Substitutions in a nanobody against a Nisaea SRPBCC family protein

The target was an SRPBCC family protein from Nisaea, possibly a single domain of it: MATVDMSVKLAAPAADVWAVVGDFLNIHQWHPAVDRIEAIGAGGIRRVHSGNGGPVFDEVQLERDDEGRRMRYAIVGKPFPMENYSAWMSVEDSDGGSIVRWHSAFAPDEGAEEKAAGIVKFIYKSGFDALLERFGAG

The starting nanobody, numbered sequentially rather than by an antibody scheme: EVQLVESGGGLVQPGGSLTLSCAASGSTSSIDYTAWYRQAPGKKRELVAGINTEGLTLYMDSVKGRFTISRDNAKNSVYLQMNSLRAEDTAVYYCAADIDTKEYWIYWGQGTLVTVSS

Predicted complex (target, then binder):
């Protein structure tokens, strides 16, 4: 089981950032790798249409805690060379700004450990770039 | 630790092409994700394209099909090939790169001006 654990400091308060990243069905409005989503299962599942030749795949929201500003989700199916991807995001206040944390666990396919981690890191880093541009660095 | 220098900007007619370069120096072996941003007069800086060391790329809708991002690891450089340029592409273009760390941080270049005259 591999993990990716990343964070970014932002100038905006946690509540403002959570209003954007905490909306499970809003990812296409802030994440540059997502072209659009389809809401499925009353919005508990998002079908992600990746941009730039990337896959179409479903993600299921497993947990949501608006007061704690945390959510957890998993990939359904196998769009990447890995199994059992689950992740959580959180936003917390920090010295007048905020910190976004994005953590995942997954089982890379044999021989694809670097590729699988590279895909996950690419998704997180490109998303963090967009958040830094939107909210400013903390 | 890491310094980024952009080059290749200039004056070009609509429909023309330019290639921007981002040359990295310093602790370049730790660079993973590099992106091009642009800022037009009076507008917020916006993402244009990004690339990582594995060759995964992304592009904003406004530039898809016209711009190509690429990297040359031997020269520690990332390039933005801009074709079919339009007046709305006029901006200062910035290179931004991260190092592979848990806390995400970006190094910025000084920028290179692209002017597309109508």
């Amino acid at each position: 089981m591999a993990t990716v654990d990343m964070s970014v400091k932002l100038a905006a308060p946690a509540a403002d950032v959570w209003a954007v990243v905490g909306d499970f069905l809003n990812i296409h409005q802030w994440h540059p790798a997502v072209d659009r989503i389809e809401a499925i299962g009353a919005g508990g599942i998002r079908r992600v249409h990746s941009g730039n030749g990337g896959p179409v795949f479903d993600e299921v929201q497993l947990e949501r805690d608006d007061e704690g500003r945390r959510m957890r989700y998993a990939i359904v199916g196998k769009p990447f060379p890995m199994e059992n991807y689950s992740a959580w995001m959180s936003v917390e206040d920090s010295d007048g700004g905020s910190i976004v944390r994005w953590h995942s666990a997954f089982a890379p396919d044999e021989g694809a450990e670097e590729k699988a981690a590279g895909i996950v890191k690419f998704i997180y880093k490109s998303g963090f770039d967009a958040l830094l541009e939107r909210f400013g660095a903390g | 630790e890491v310094q980024l220098v952009e080059s290749g900007g200039g004056l070009v007619q609509p429909g023309g092409s330019l290639t921007l370069s981002c040359a990295a120096s310093g602790s370049t072996s730790s660079i993973d994700y590099t992106a091009w941003y642009r800022q037009a007069p009076g507008k917020k800086r916006e993402l244009v394209a990004g690339i990582n060391t594995e060759g995964l790329t992304l592009y904003m809708d406004s530039v898809k099909g016209r711009f190509t991002i690429s990297r040359d690891n031997a020269k520690n450089s990332v390039y933005l090939q801009m074709n079919s340029l339009r007046a709305e592409d006029t901006a200062v273009y910035y290179c931004a790169a991260d190092i592979d760390t848990k806390e995400y941080w970006i190094y910025w270049g000084q920028g290179t001006l692209v002017t597309v005259s109508s």

All structures and outcomes here were computed, and none was checked by experiment.

The first variant, E54F+K102G, was predicted to bind more tightly than the starting design and became the parent. In the binder's CDR2, E54 had sat near the like charge of target E114, whereas F54 lay against target E114 and G118. In CDR3, G102 gave up the lysine's salt bridge to target D5 but kept the main-chain hydrogen bond with target S7. New hydrogen bonds ran from binder Y33 to target D129 and from binder N52 to the backbone of target G118. Relief of repulsion or a more pliable loop could have helped, but neither substitution could be credited alone.

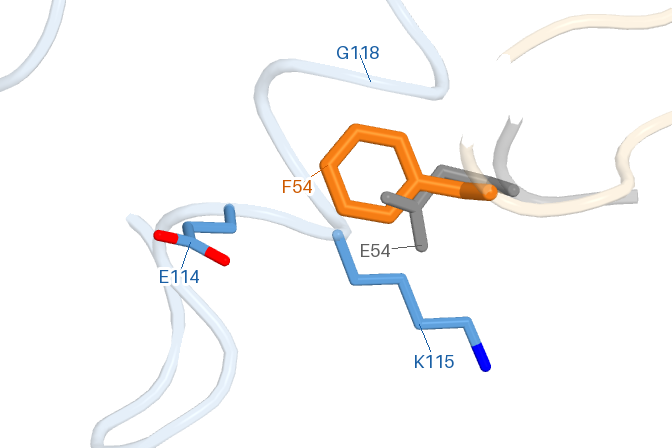
E54F beside target E114, K115 and G118, with the old side chain in gray, the new one in orange and target residues in blue. Throughout, dashed lines are the polar contacts of just the one model drawn; the text counts only contacts that most of the models share.

With I106L, predicted affinity rose sharply, and the leucine was carried forward. Both isomers only grazed target D129 and L132 from this CDR3 position, and the one contact gained was between binder Y104 and target M6. Moving the branch point away from the backbone may have let the loop settle better, though the contacts hardly explained so large an effect.

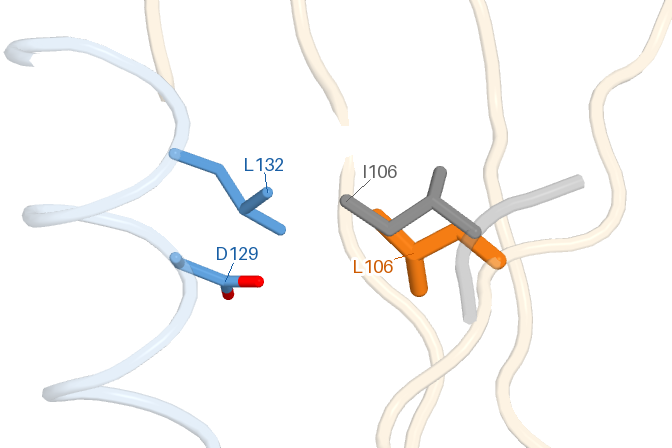
I106L with target D129 and L132.

Y104F left predicted affinity about the same, so the parent kept its tyrosine. That side chain lay among target M6, V8, K125, F128, D129 and L132 and hydrogen-bonded to D129, while its backbone paired with target S7. Phenylalanine preserved all of this except the M6 contact and the bond to D129. The ring, lodged in a largely hydrophobic site between strand and helix, seemed to matter more than the hydroxyl.

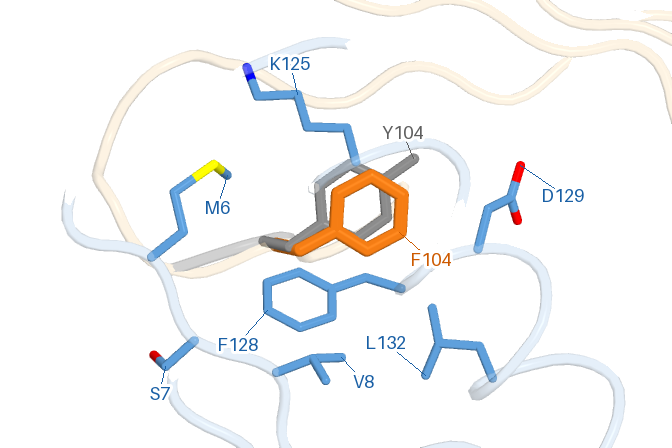
Y104F among target M6, S7, V8, K125, F128, D129 and L132.

The Y104Q variant was predicted to bind far more weakly and was dropped. It could not be placed reliably on the target, so there were no new contacts to interpret. Presumably a flexible, polar amide was a poor substitute for a ring against target V8, F128 and L132.

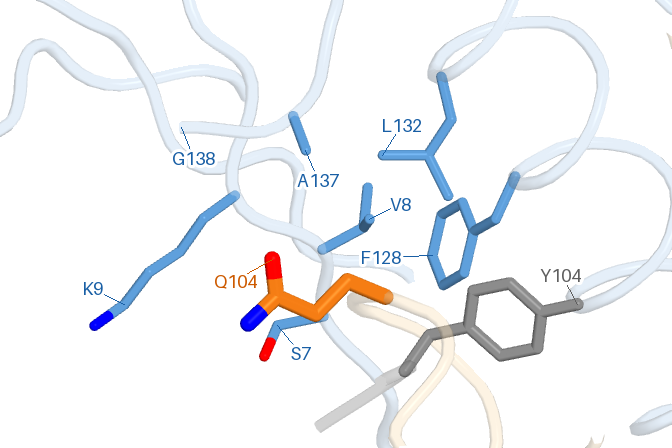
Y104Q, with the variant laid onto the parent's pose, near target S7, V8, K9, F128 and L132.

Predicted affinity rose with L58F in CDR2, and this variant became the parent. The leucine had touched target P32, A33 and F122; phenylalanine kept P32 and F122 and reached S126 in place of A33. Proline and phenylalanine both make good partners for an aromatic ring, which probably contributed. Binder T57 and Y59 also gained contacts with the target's N52, and binder E103 formed a salt bridge with target K9.

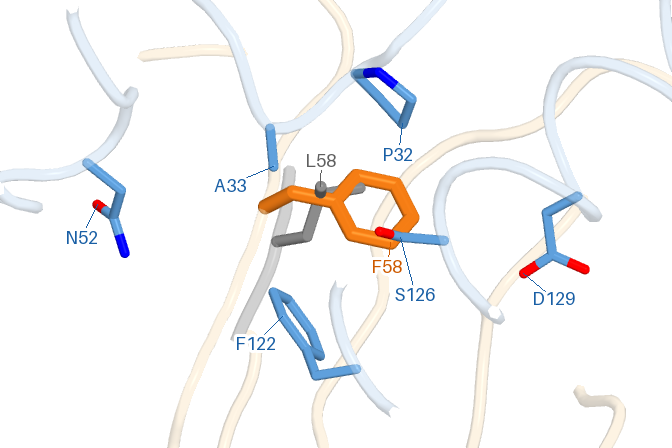
L58F with target P32, A33, N52, F122, S126 and D129.

At the binder's own position 52, N52I made predicted affinity fall steeply and was not kept. The asparagine had rested on target F122 and hydrogen-bonded to the backbone of target G118. Isoleucine contacted target K121 and F122 but could not make that bond. Around it, binder Y33 lost contact with target F122, binder F54 with target K115, and binder T57 with target N52. A branched, nonpolar side chain apparently disturbed the fit of its neighbours, beyond removing a hydrogen bond.

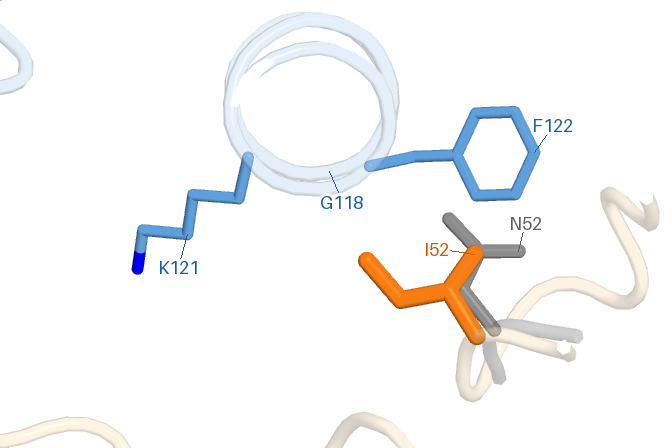
Binder N52I with target G118, K121 and F122.

E103I made little difference to predicted binding, and the parent stayed as it was. The glutamate's salt bridge to target K9 disappeared, and the isoleucine merely brushed target S7. That ion pair seemed to be worth little, as is common on protein surfaces, where water competes for both charges.

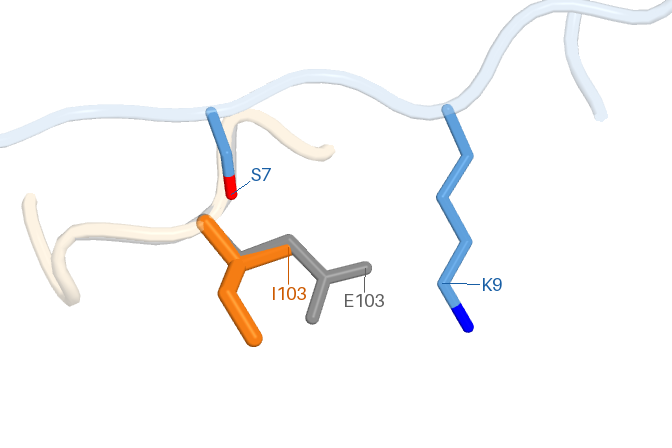
E103I with target S7 and K9.

The I51M variant was predicted to bind about as tightly as the parent and was not adopted. Isoleucine and methionine each made only glancing contact with target F122, which suggested that this CDR2 side chain had little part in the interface.

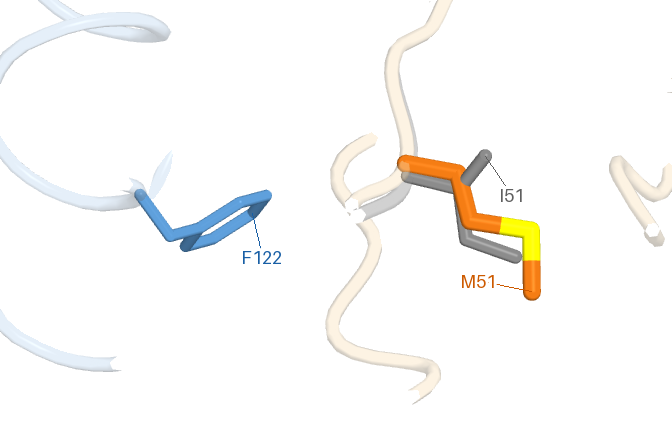
I51M with target F122.

For L56V+E103D, predicted affinity fell a long way, and neither substitution was retained. Binder L56 had spanned target I119 and F122, while the shorter valine reached only F122. D103 exchanged the salt bridge with target K9 for a hydrogen bond to target S7, and binder T57 lost its bond to target N52. Since E103I had shed the same salt bridge without cost, reduced hydrophobic packing at 56 was the likelier cause, although an effect of the aspartate could not be excluded.

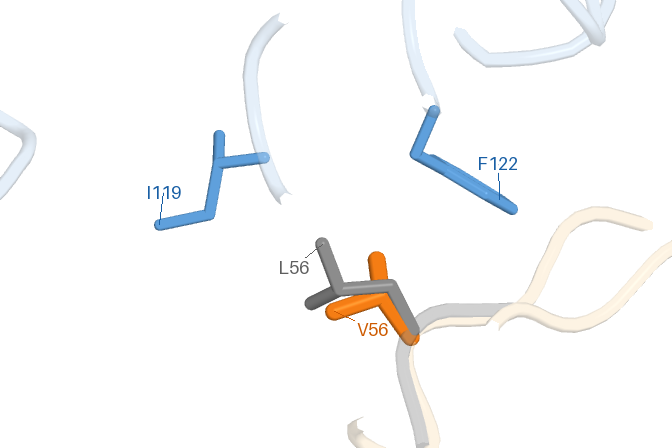
L56V with target I119 and F122.

L56G on its own was predicted to bind much more weakly, so the leucine stayed. Glycine lost target I119 and scarcely reached F122. The hydrogen bonds from binder N52 and T57 went too, as did the salt bridge from binder D100 to target K125. This supported the idea that the hydrophobic patch on the target helix needed a side chain long enough to cover it, though glycine may also have loosened CDR2.

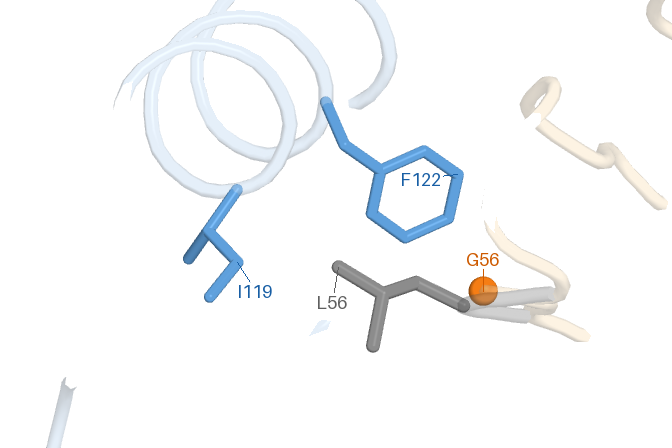
L56G with target I119 and F122.

Predicted affinity held roughly steady with I51L+T57V, which left the parent unchanged. L51 was as marginal to target F122 as the isoleucine had been. T57 had hydrogen-bonded to target N52, and valine, lacking a hydroxyl, leaned on that residue and bonded to it through the main chain. Keeping that link by another route may have been why the pair was tolerated.

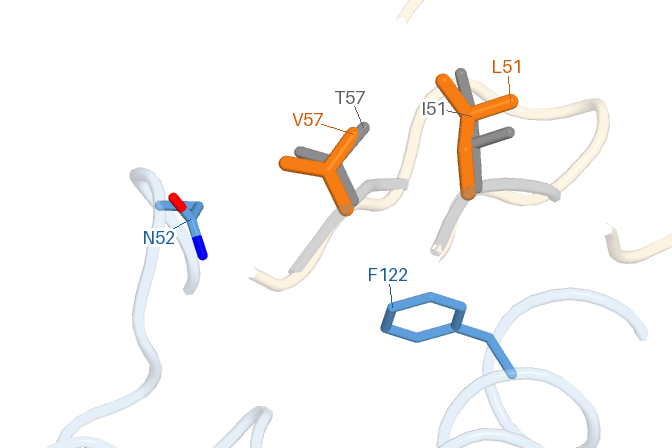
I51L+T57V with target N52 and F122.

D32W, in CDR1, brought a large fall in predicted affinity and was set aside. The aspartate had formed a salt bridge with target K125, whereas tryptophan lay along target K121 and K125 without balancing either charge. Binder Y37 also lost its hydrogen bond and packing with target D129, and binder D100 its packing with target K121. These lysines appeared to suit a small acidic partner, although lost charge and added bulk could not be told apart.

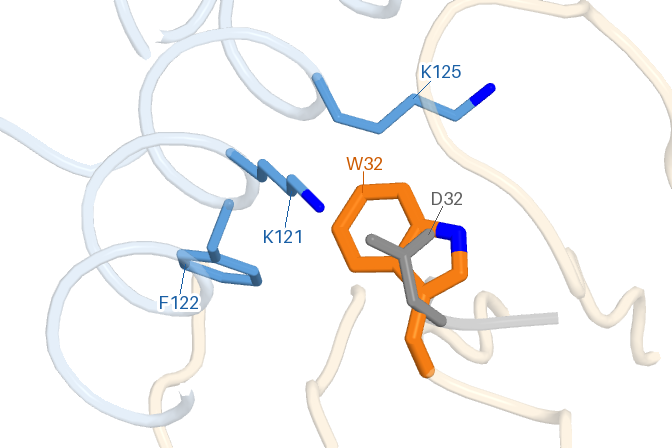
D32W with target K121, F122 and K125.

With Y104V, the nanobody was predicted to bind far more weakly, and the tyrosine was retained. Of the tyrosine's many target partners, valine kept only F128 and L132, and the hydrogen bonds to target S7 and D129 were gone. Binder Y37, N52 and D100 each lost a contact as well. Hydrophobicity alone seemed insufficient here without the reach and flat face of a ring.

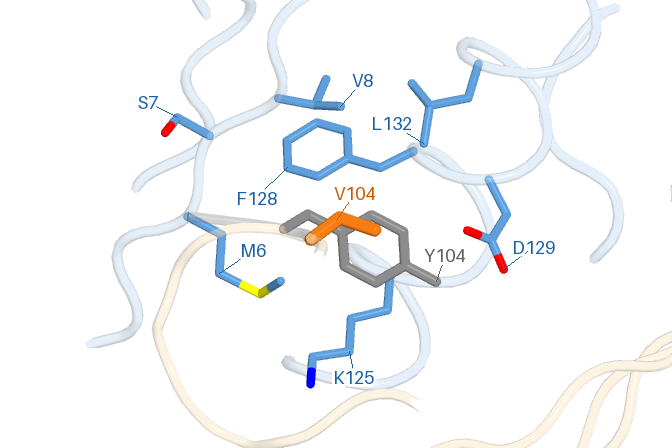
Y104V among target M6, S7, V8, K125, F128, D129 and L132.

F54D had no appreciable effect on predicted affinity, and F54 remained in the parent. The ring had contacted target E114, K115 and G118, while aspartate only skimmed K115, and the bond from binder N52 to target G118 was lost. Neither the ring nor that bond therefore appeared essential, and a short acidic side chain was acceptable. This cautioned against attributing the gain from E54F+K102G to aromatic packing, or the loss from N52I to the hydrogen bond alone.

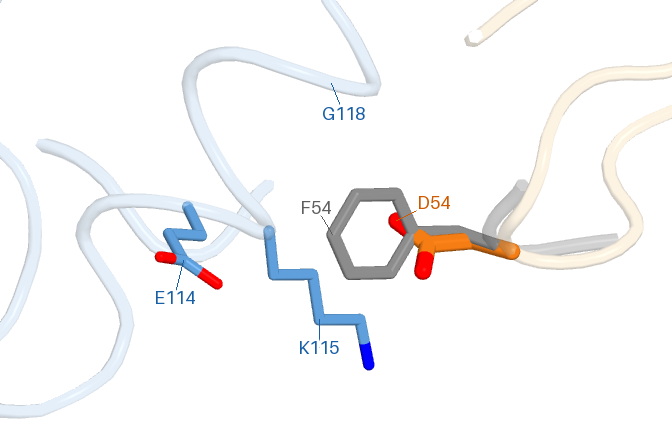
F54D with target E114, K115 and G118.

Predicted affinity fell heavily with Y33Q+Y104H, and the pair was discarded. Binder Y33 had lain against target F122, K125 and D129 and hydrogen-bonded to D129, but glutamine made only faint contact with F122 and K125. H104 retained just target L132, and binder Y37 came away from target D129. Replacing both tyrosines with smaller, more polar residues probably removed much of the packing along the helix, but the share due to each was unresolved.

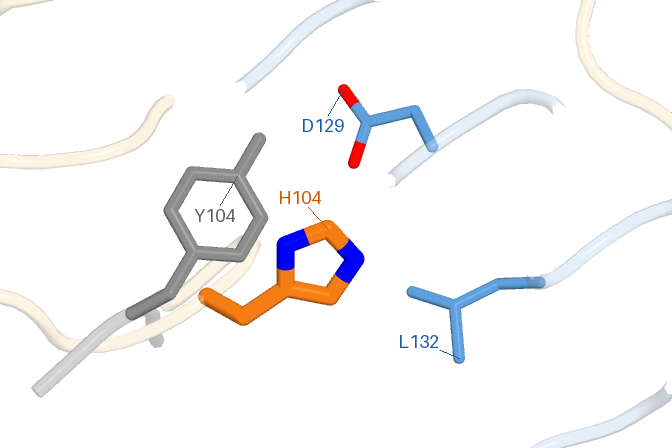
Y104H, with the parent laid onto the variant's pose, beside target D129 and L132.

The best design overall carried E54F+L58F+K102G+I106L. It had a confidently modelled interface and was predicted to bind far more tightly than the starting nanobody.

Its sequence: EVQLVESGGGLVQPGGSLTLSCAASGSTSSIDYTAWYRQAPGKKRELVAGINTFGLTFYMDSVKGRFTISRDNAKNSVYLQMNSLRAEDTAVYYCAADIDTGEYWLYWGQGTLVTVSS

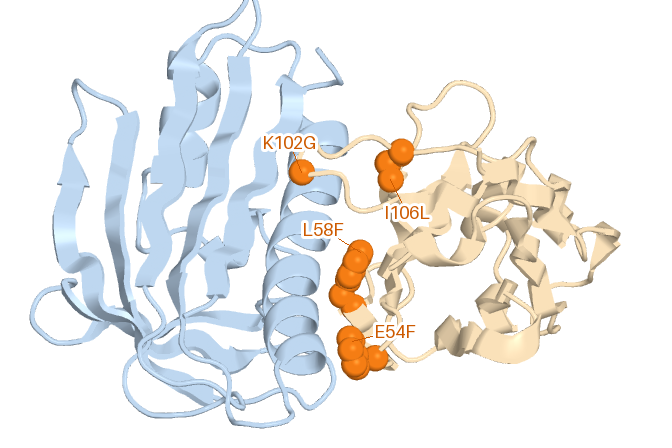
The whole final complex, with the target in pale blue, the binder in pale orange and the side chains that differ from the start as orange spheres.

Taken together, the predictions favored a binder that covered the target helix from I119 to L132 and reached the neighbouring strand at M6 to V8. Binder position 104 needed tyrosine or phenylalanine to fill the site between them, and leucine was preferred to isoleucine at nearby 106. Around target F122, the favored binder residues were asparagine at 52, leucine at 56 and phenylalanine at 58. Binder Y33 and Y37 hydrogen-bonded to target D129, and binder D32, D98 and D100 met the positive patch of target K121 and K125, although of these five only D32 was varied alone. Glycine at 102 was favored in combination with F54, while binder positions 51, 54, 57 and 103 each allowed some change.

The substitutions to avoid, according to the predictions, were glutamine or valine at 104, isoleucine at 52, glycine at 56 and tryptophan in place of the acid at 32, along with the pairs L56V+E103D and Y33Q+Y104H.